Side-chain swaps in a nanobody against a Tox-REase-2 domain protein

The starting design is a 125-residue nanobody modelled against a largely helical face of a Tox-REase-2 domain-containing protein from Thiotrichaceae. Numbering runs sequentially along each chain, not by an antibody scheme.

Target: MVVIIHAWLKTHTYMKKTVTEWASQFERRGTPSHSPNYQYQIKFAGTQEILVQGGGEKIWADGIRVKDGFLLECKFIIKADRSPFIEGSQIPDFIREKIVNRVADEFFRYAAVINDPNTPINALEVIINESSAAPFFQKLLRRYRIPGRVVVL

Starting nanobody: QVQLVESGGGLVQAGGSLRLACIASGRTLILPTMAWFRQAPGKEREFVAAISLIEGTTYYGESVKGRFTISRDNAKNTVYLQMNRLKPEDTAVYFCAAAKKYLSRVGKAELYDFWGQGTQVTVSS

Co-folded model of the target and the binder:
């Protein structure tokens, strides 16, 4: 009985990679540094993006935090009154549709990666600079069933 | 695939109220936009109301503003149409529609990918 339980625990431990081991298999690219949105990303998500894969999808994450197994996604909002992420903002319909659909596709892909039982990732942290956009991203996390949180920094 | 099932249609006297429901079922597809359209005999399909299931923004056709309210279940992929102060000209088959993509131009029927069978609403004088 004890030997059987030990064997089961050992099998499950062996099949599960650490965040560091899992991440080491994926392509990385340097984050540009010359625009305000990339400078924000570098400050809060690090200097490299990582092409993570799981659940049949792949996505360039803005960063990864190994300590707690979080993927990091930064959204820098230059003008709140023209942001597609803020209700009632002054943005052309065509542009809002394009951006919101791109972000929705990103969240679909994050959901696939994070909810894959074979990945050691626990959650998505959405890092934004504008608190009025937080409801939009909180609703996306809920809608796509992504474990995670929105932080305003 | 996504299946849309409407309910709540029926016969009601003018001035009355009805509540329509549309339940979207399907595996893992997330539907960012859902809408109601209606079609009366001999008329073109008319936009009634839409809601973004991402941010909750609502949209209404001119003929129903102030009388109809579209809302959603917090659980997702289910929308309701509360129809108040109904008039005989509201008589139509009401269709639920859903798009695979977020739409701002919500009144364009051709942008919707999935359609229900429709439910009859009849408003008697």
């Amino acid at each position: 009985m004890v030997v059987i339980i030990h064997a089961w625990l050992k099998t499950h431990t062996y099949m599960k990679k650490t965040v560091t081991e899992w991440a080491s298999q994926f392509e990385r690219r340097g984050t540009p540094s010359h625009s305000p949105n990339y400078q924000y990303q570098i400050k809060f998500a690090g200097t490299q993006e990582i092409l993570v894969q799981g659940g049949g999808e792949k996505i360039w994450a803005d960063g990864i935090r190994v300590k707690d197994g979080f993927l990091l996604e930064c959204k820098f909002i230059i003008k709140a009154d023209r942001s597609p992420f803020i209700e009632g903002s002054q943005i052309p319909d065509f542009i809002r549709e394009k951006i919101v659909n791109r972000v929705a596709d990103e969240f679909f892909r994050y959901a696939a990666v994070i909810n894959d039982p074979n990945t050691p990732i626990n959650a998505l942290e959405v890092i934004i600079n504008e608190s009025s956009a937080a409801p939009f991203f909180q609703k996306l996390l809920r809608r796509y069933r992504i474990p995670g949180r929105v932080v305003v920094l | 695939q996504v299946q849309l099932v409407e309910s709540g249609g029926g016969l009601v006297q003018a001035g009355g109220s009805l509540r329509l429901a549309c339940i979207a079922s399907g595996r893992t597809l997330i539907l960012p936009t859902m809408a109601w359209f209606r079609q009366a005999p001999g008329k073109e399909r008319e936009f009634v109301a839409a809601i973004s299931l991402i941010e909750g923004t609502t949209y209404y056709g001119e003929s129903v503003k102030g009388r109809f309210t579209i809302s959603r279940d917090n659980a997702k992929n289910t929308v309701y149409l509360q129809m108040n102060r109904l008039k005989p000209e509201d008589t139509a088959v009401y269709f639920c529609a859903a798009a695979k993509k977020y739409l701002s131009r919500v009144g364009k029927a051709e942008l919707y990918d999935f359609w229900g069978q429709g439910t009859q609403v009849t408003v008697s004088s």

All three binding loops take part. CDR1 rests on target R143 and Y144, CDR2 meets F136, K139, L140 and R143, and CDR3 lies along the target helix from D93 to N101. Every structure and outcome here comes from computational prediction, and none from an assay. Each candidate is compared with the parent sequence, meaning the best design so far.

Swapping K to Q at position 101, in CDR3, gives a poorer predicted binder. The lysine lies against target N101, whereas the glutamine version cannot be placed reliably. Lysine's reach or charge may matter here, and it stays.

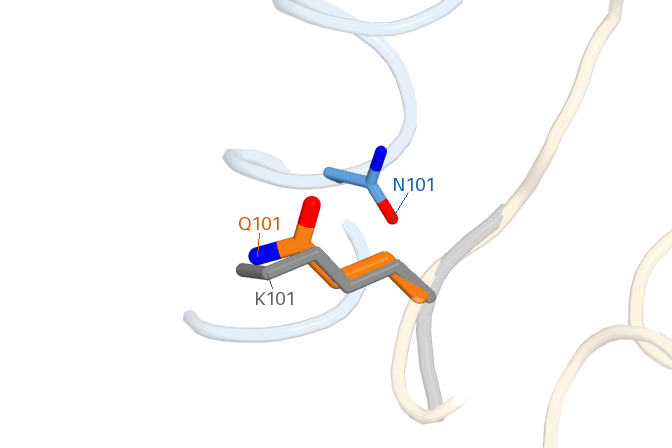
K to Q at position 101 beside target N101, with the old side chain gray, the new one orange and target residues blue. Dashes in these pictures mark polar contacts in a single prediction; the text goes by what most predictions agree on, which may be fewer bonds.

A candidate with I to L at position 30 and Y to P at position 102 ranks worse and is dropped. In the parent sequence, I30 touches target R143 and Y144, while Y102 covers target R96, E97 and V100 and makes a backbone hydrogen bond to N101. The new pose is uncertain. Proline removes a broad ring and constrains the backbone, but either swap could be responsible.

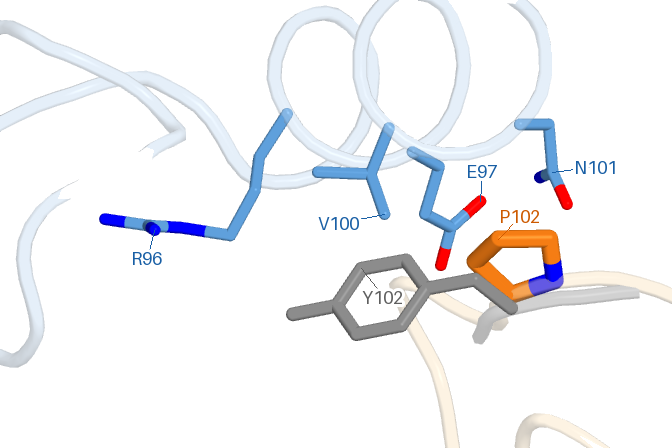
Y to P at position 102, laid onto the earlier pose, with target R96, E97, V100 and N101.

L to R at position 103, in CDR3, is predicted to be helpful and enters the parent sequence. Both side chains only graze target E97. Elsewhere, binder R105 trades its bonds with E97 for a salt bridge to target D93, and framework A75 gains a backbone hydrogen bond to target R145. Added positive charge plausibly suits this acidic stretch of helix.

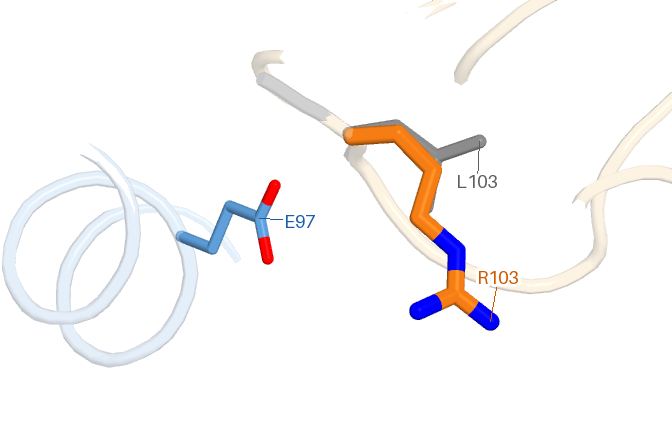
L to R at position 103, with target E97.

With S to G at position 104, the design ranks worse, so serine stays. It sits against target D93 and E97, with a backbone hydrogen bond to E97, while the glycine candidate has no dependable pose. Glycine may leave CDR3 too flexible.

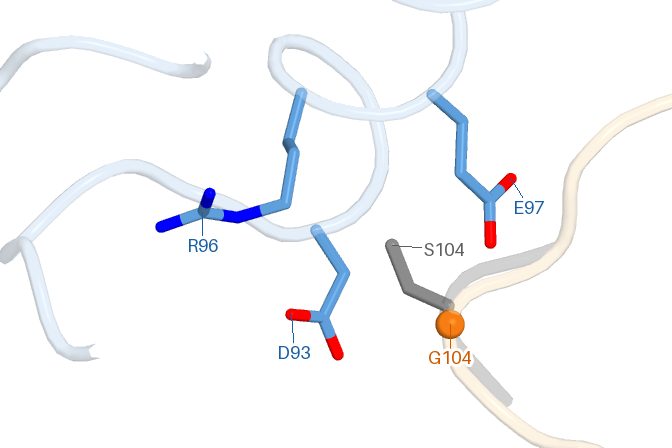
S to G at position 104, with target D93, R96 and E97.

P to N at position 32, in CDR1, makes a far better predicted binder and is carried forward. Proline has no lasting contact, whereas the asparagine hydrogen-bonds to target Y144. Binder I30 moves from Y144 to target F108, and target R143 gains a backbone hydrogen bond with binder T28 while losing its bond to framework N77. Both the new polar contact and a freer backbone may contribute.

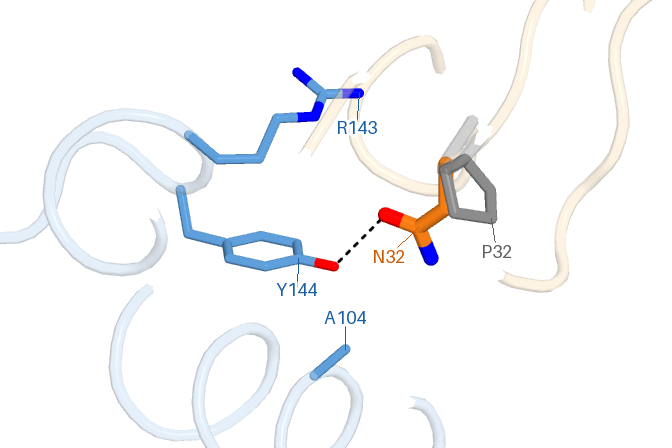
P to N at position 32, with target A104, R143 and Y144.

Together, L to A at position 29 and N to H at position 32 rank far worse, and neither is kept. The parent's L29 leans on target F108 and its N32 bonds to Y144, but the candidate cannot be positioned with confidence. Alanine offers less hydrophobic surface and histidine has a different bonding geometry, so both are suspects.

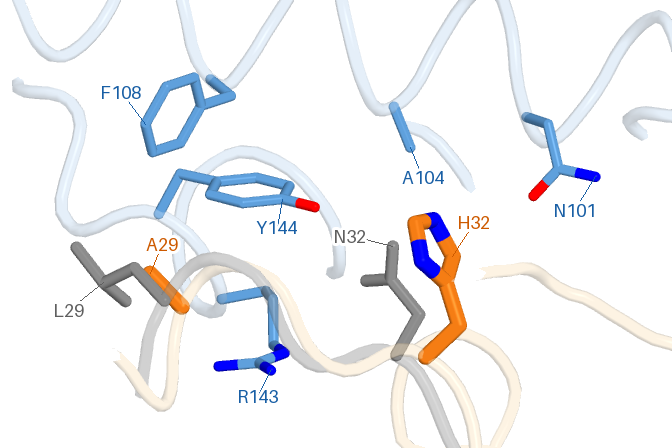
L to A at position 29 and N to H at position 32, with target N101, A104, F108, R143 and Y144.

R to P at position 103 is predicted to be very harmful and is discarded. Arginine only brushes target E97, yet with proline no reliable pose emerges. Since leucine also supports a pose, proline's backbone restriction probably adds to the cost of losing the charge.

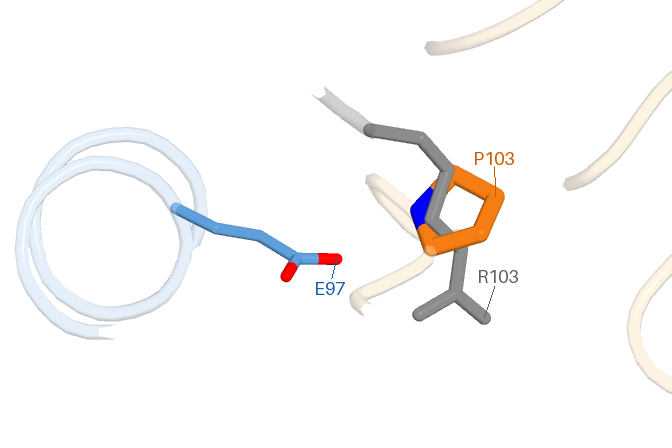
R to P at position 103, with target E97.

S to G at position 104, now in a parent sequence carrying N32, ranks far worse and is left out. The backbone hydrogen bond to target E97 survives, but serine's other hydrogen bond to E97 and its packing against D93 and E97 disappear. This suggests that the side chain itself matters.

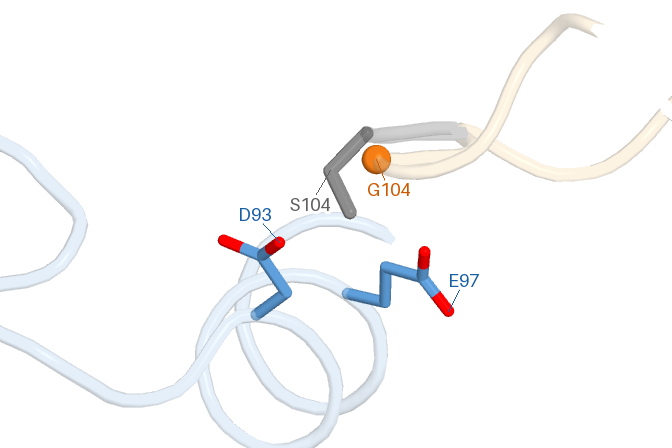
S to G at position 104, with target D93 and E97.

In CDR2, I to W at position 54 with E to D at position 55 yields a far poorer predicted binder, and the parent sequence stands. Isoleucine touches target L140, while tryptophan spreads over V100, A104, F136 and K139 as well. Glutamate rests on target F136 and has a backbone bond to K139, but aspartate hardly reaches K139. Binder N32 also loses target Y144, and binder L53 loses R143, as though the large ring crowds its neighbours off the surface.

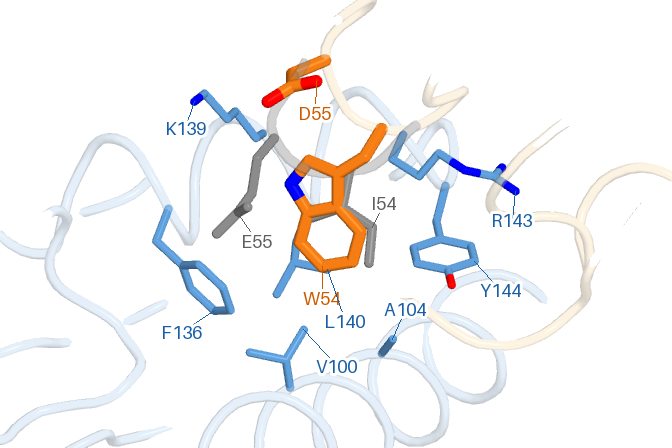
I to W at position 54 and E to D at position 55, with target V100, A104, F136, K139, L140, R143 and Y144.

I to V at position 54 ranks worse and is not adopted. The smaller valine keeps target L140 and adds V100 and F136, so the contacts do not explain the decline.

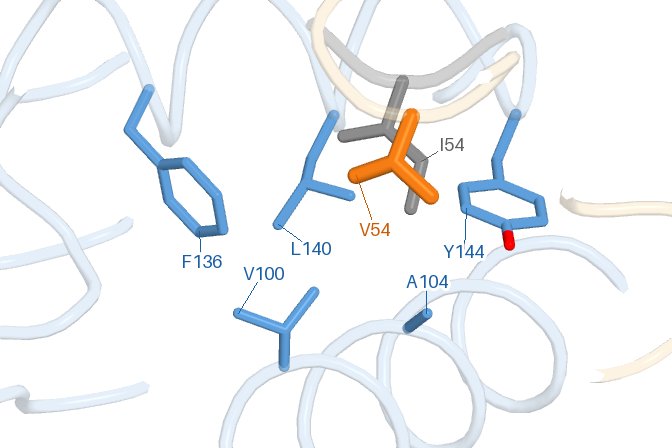
I to V at position 54, with target V100, A104, F136, L140 and Y144.

R to E at position 27, in CDR1, is predicted to be harmful, and arginine remains. Its faint contact with target F108 goes, although binder I54 picks up target F136. The charge reversal may be responsible, but no charged partner is evident.

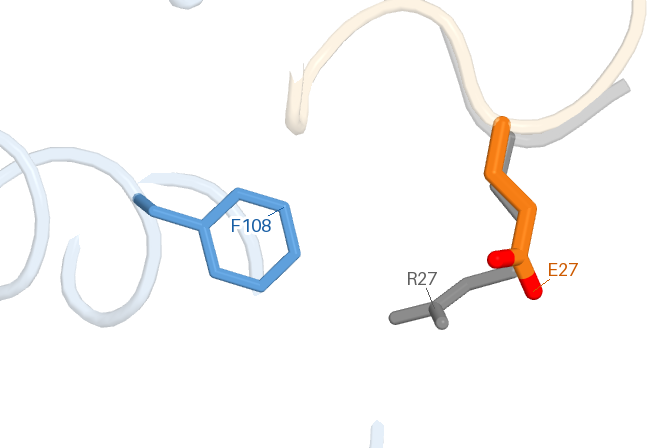
R to E at position 27, with target F108.

Changing R to L at position 105, in CDR3, leaves the ranking about level and the parent sequence unchanged. Arginine at this stage only skims target D93 and E97, and leucine makes a backbone hydrogen bond to E97. The charge appears dispensable in this setting.

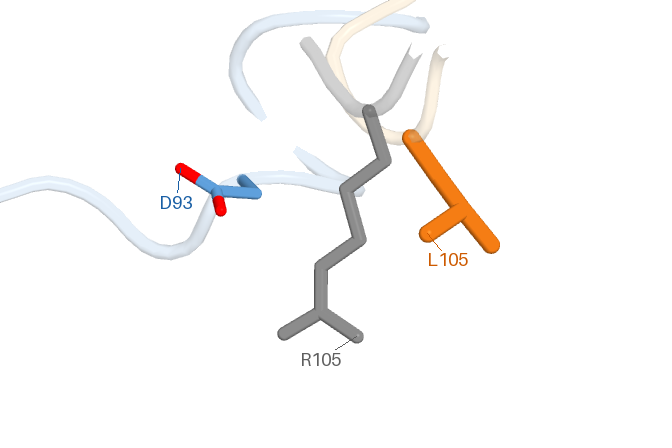
R to L at position 105, with target D93.

On its own, E to D at position 55 is predicted to be harmless, though it brings no gain and is not kept. The shorter acid loses target F136 but retains the backbone bond to K139. This points to tryptophan as the main problem in the earlier paired swap.

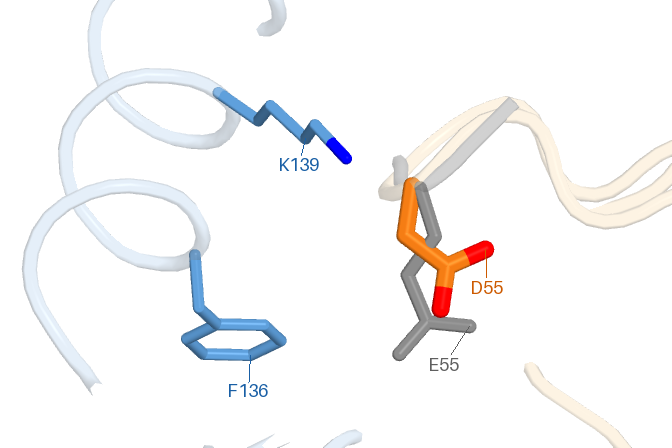
E to D at position 55, with target F136 and K139.

The candidate with L to I at position 53, in CDR2, is a poorer predicted binder, so leucine stays. Both residues lie against target R143, leaving no clear cause in the contacts. Branching nearer the backbone may fit less comfortably.

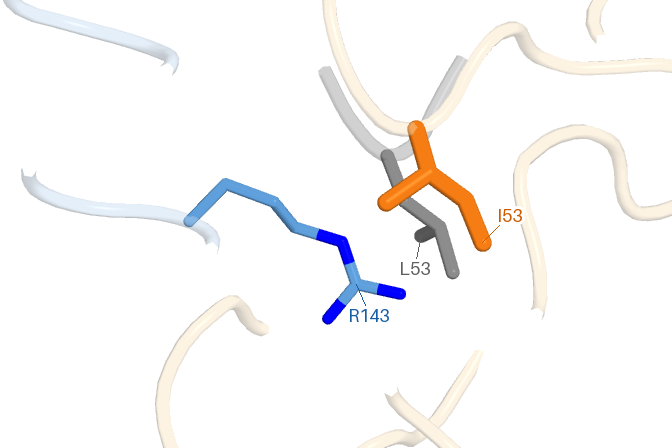
L to I at position 53, with target R143.

Y to F at position 102 with S to Q at position 104 ranks better and becomes the parent sequence. Phenylalanine gives up target R96 but keeps E97, V100 and the backbone bond to N101. The longer glutamine hydrogen-bonds to target D93 and R96, retaining the packing and backbone bond at E97. Binder E55 gains a salt bridge to target R96, L29 reaches target R145, and R105 regains its backbone bond to target E97. Removing the hydroxyl may free R96 for other partners, but neither swap is tested alone.

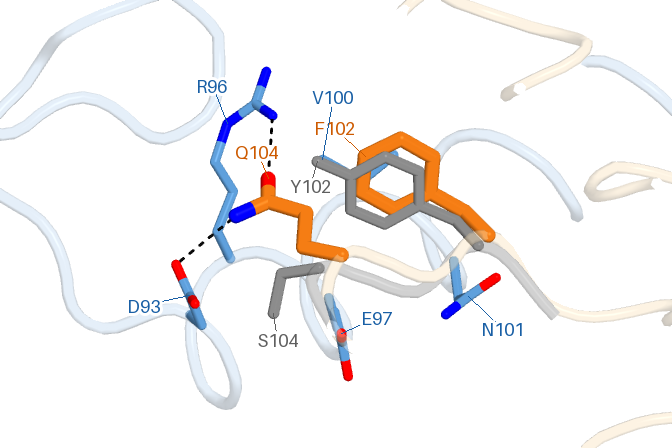
Y to F at position 102 and S to Q at position 104, with target D93, R96, E97, V100 and N101.

T to V at position 28 plus A to S at position 99 gives a better predicted binder, and both are retained. In CDR1, valine keeps threonine's backbone bond to target R143, while position 99 in CDR3 has no stable target contact either way. Binder R105 now settles against target D93, and Q104 stops packing against E97. The benefit may come through loop shape and cannot be assigned to one swap.

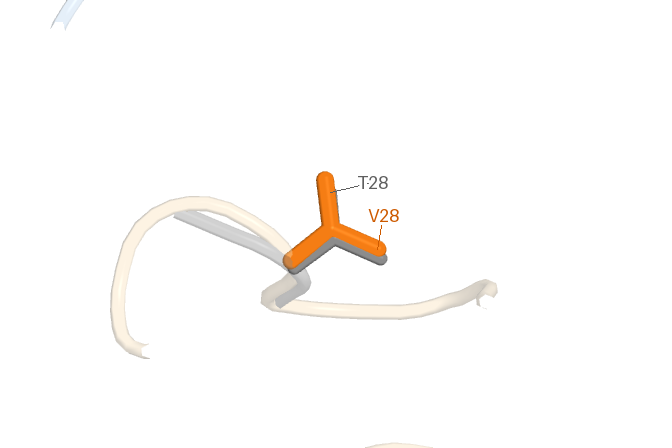
T to V at position 28, with no target residue near enough to draw.

R to K at position 27 ranks about the same, and the parent sequence keeps arginine. Lysine loses the light touch on target F108, just as glutamate does, which suggests that charge matters more here than that contact.

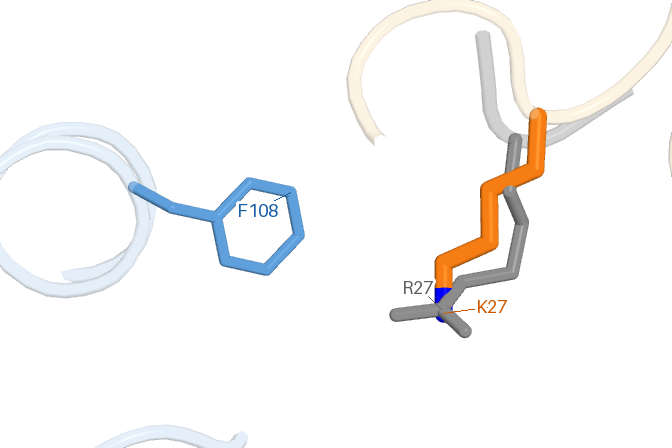
R to K at position 27, with target F108.

The best design overall carries V28, N32, S99, F102, R103 and Q104. It ranks far better than the start, and its interface is predicted with confidence.

Final nanobody: QVQLVESGGGLVQAGGSLRLACIASGRVLILNTMAWFRQAPGKEREFVAAISLIEGTTYYGESVKGRFTISRDNAKNTVYLQMNRLKPEDTAVYFCAASKKFRQRVGKAELYDFWGQGTQVTVSS

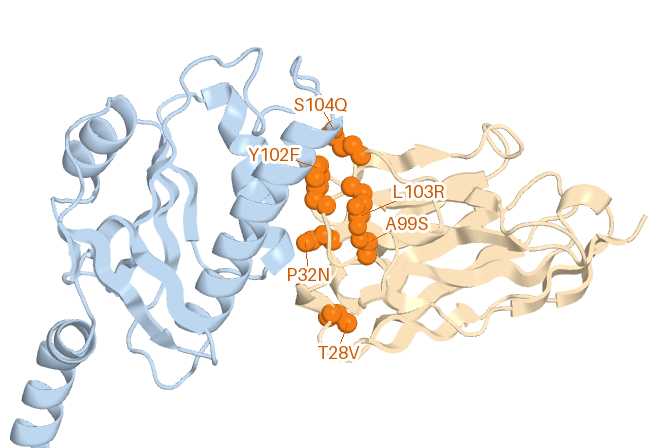
The final complex, with the target pale blue, the binder pale orange and side chains that differ from the start as orange spheres.

Against this target, the predictions favor a CDR1 with asparagine at position 32 to bond with target Y144, and hydrophobic side chains at 29 and 30 to cover target F108. Binder positions 28 and 31 hold target R143 through backbone hydrogen bonds, framework N74 and N77 bond to target R145, and position 27 does better basic than acidic. In CDR2 they favor leucine at 53 against target R143 and isoleucine at 54 against L140. Either acid is tolerated at 55 where tested alone, though the final design uses glutamate to reach target R96.

In CDR3, the predictions favor lysine at 101, an aromatic ring at 102 over target E97 and V100, arginine at 103, and a hydrogen-bonding side chain at 104 facing target D93, R96 and E97. Binder R105 ends in a salt bridge with E97, although leucine does about as well in an earlier parent sequence. They argue against proline at 103, glycine at 104 and probably a bulky ring at 54, and even the conservative swaps tried at 53 and 54 carry a predicted cost.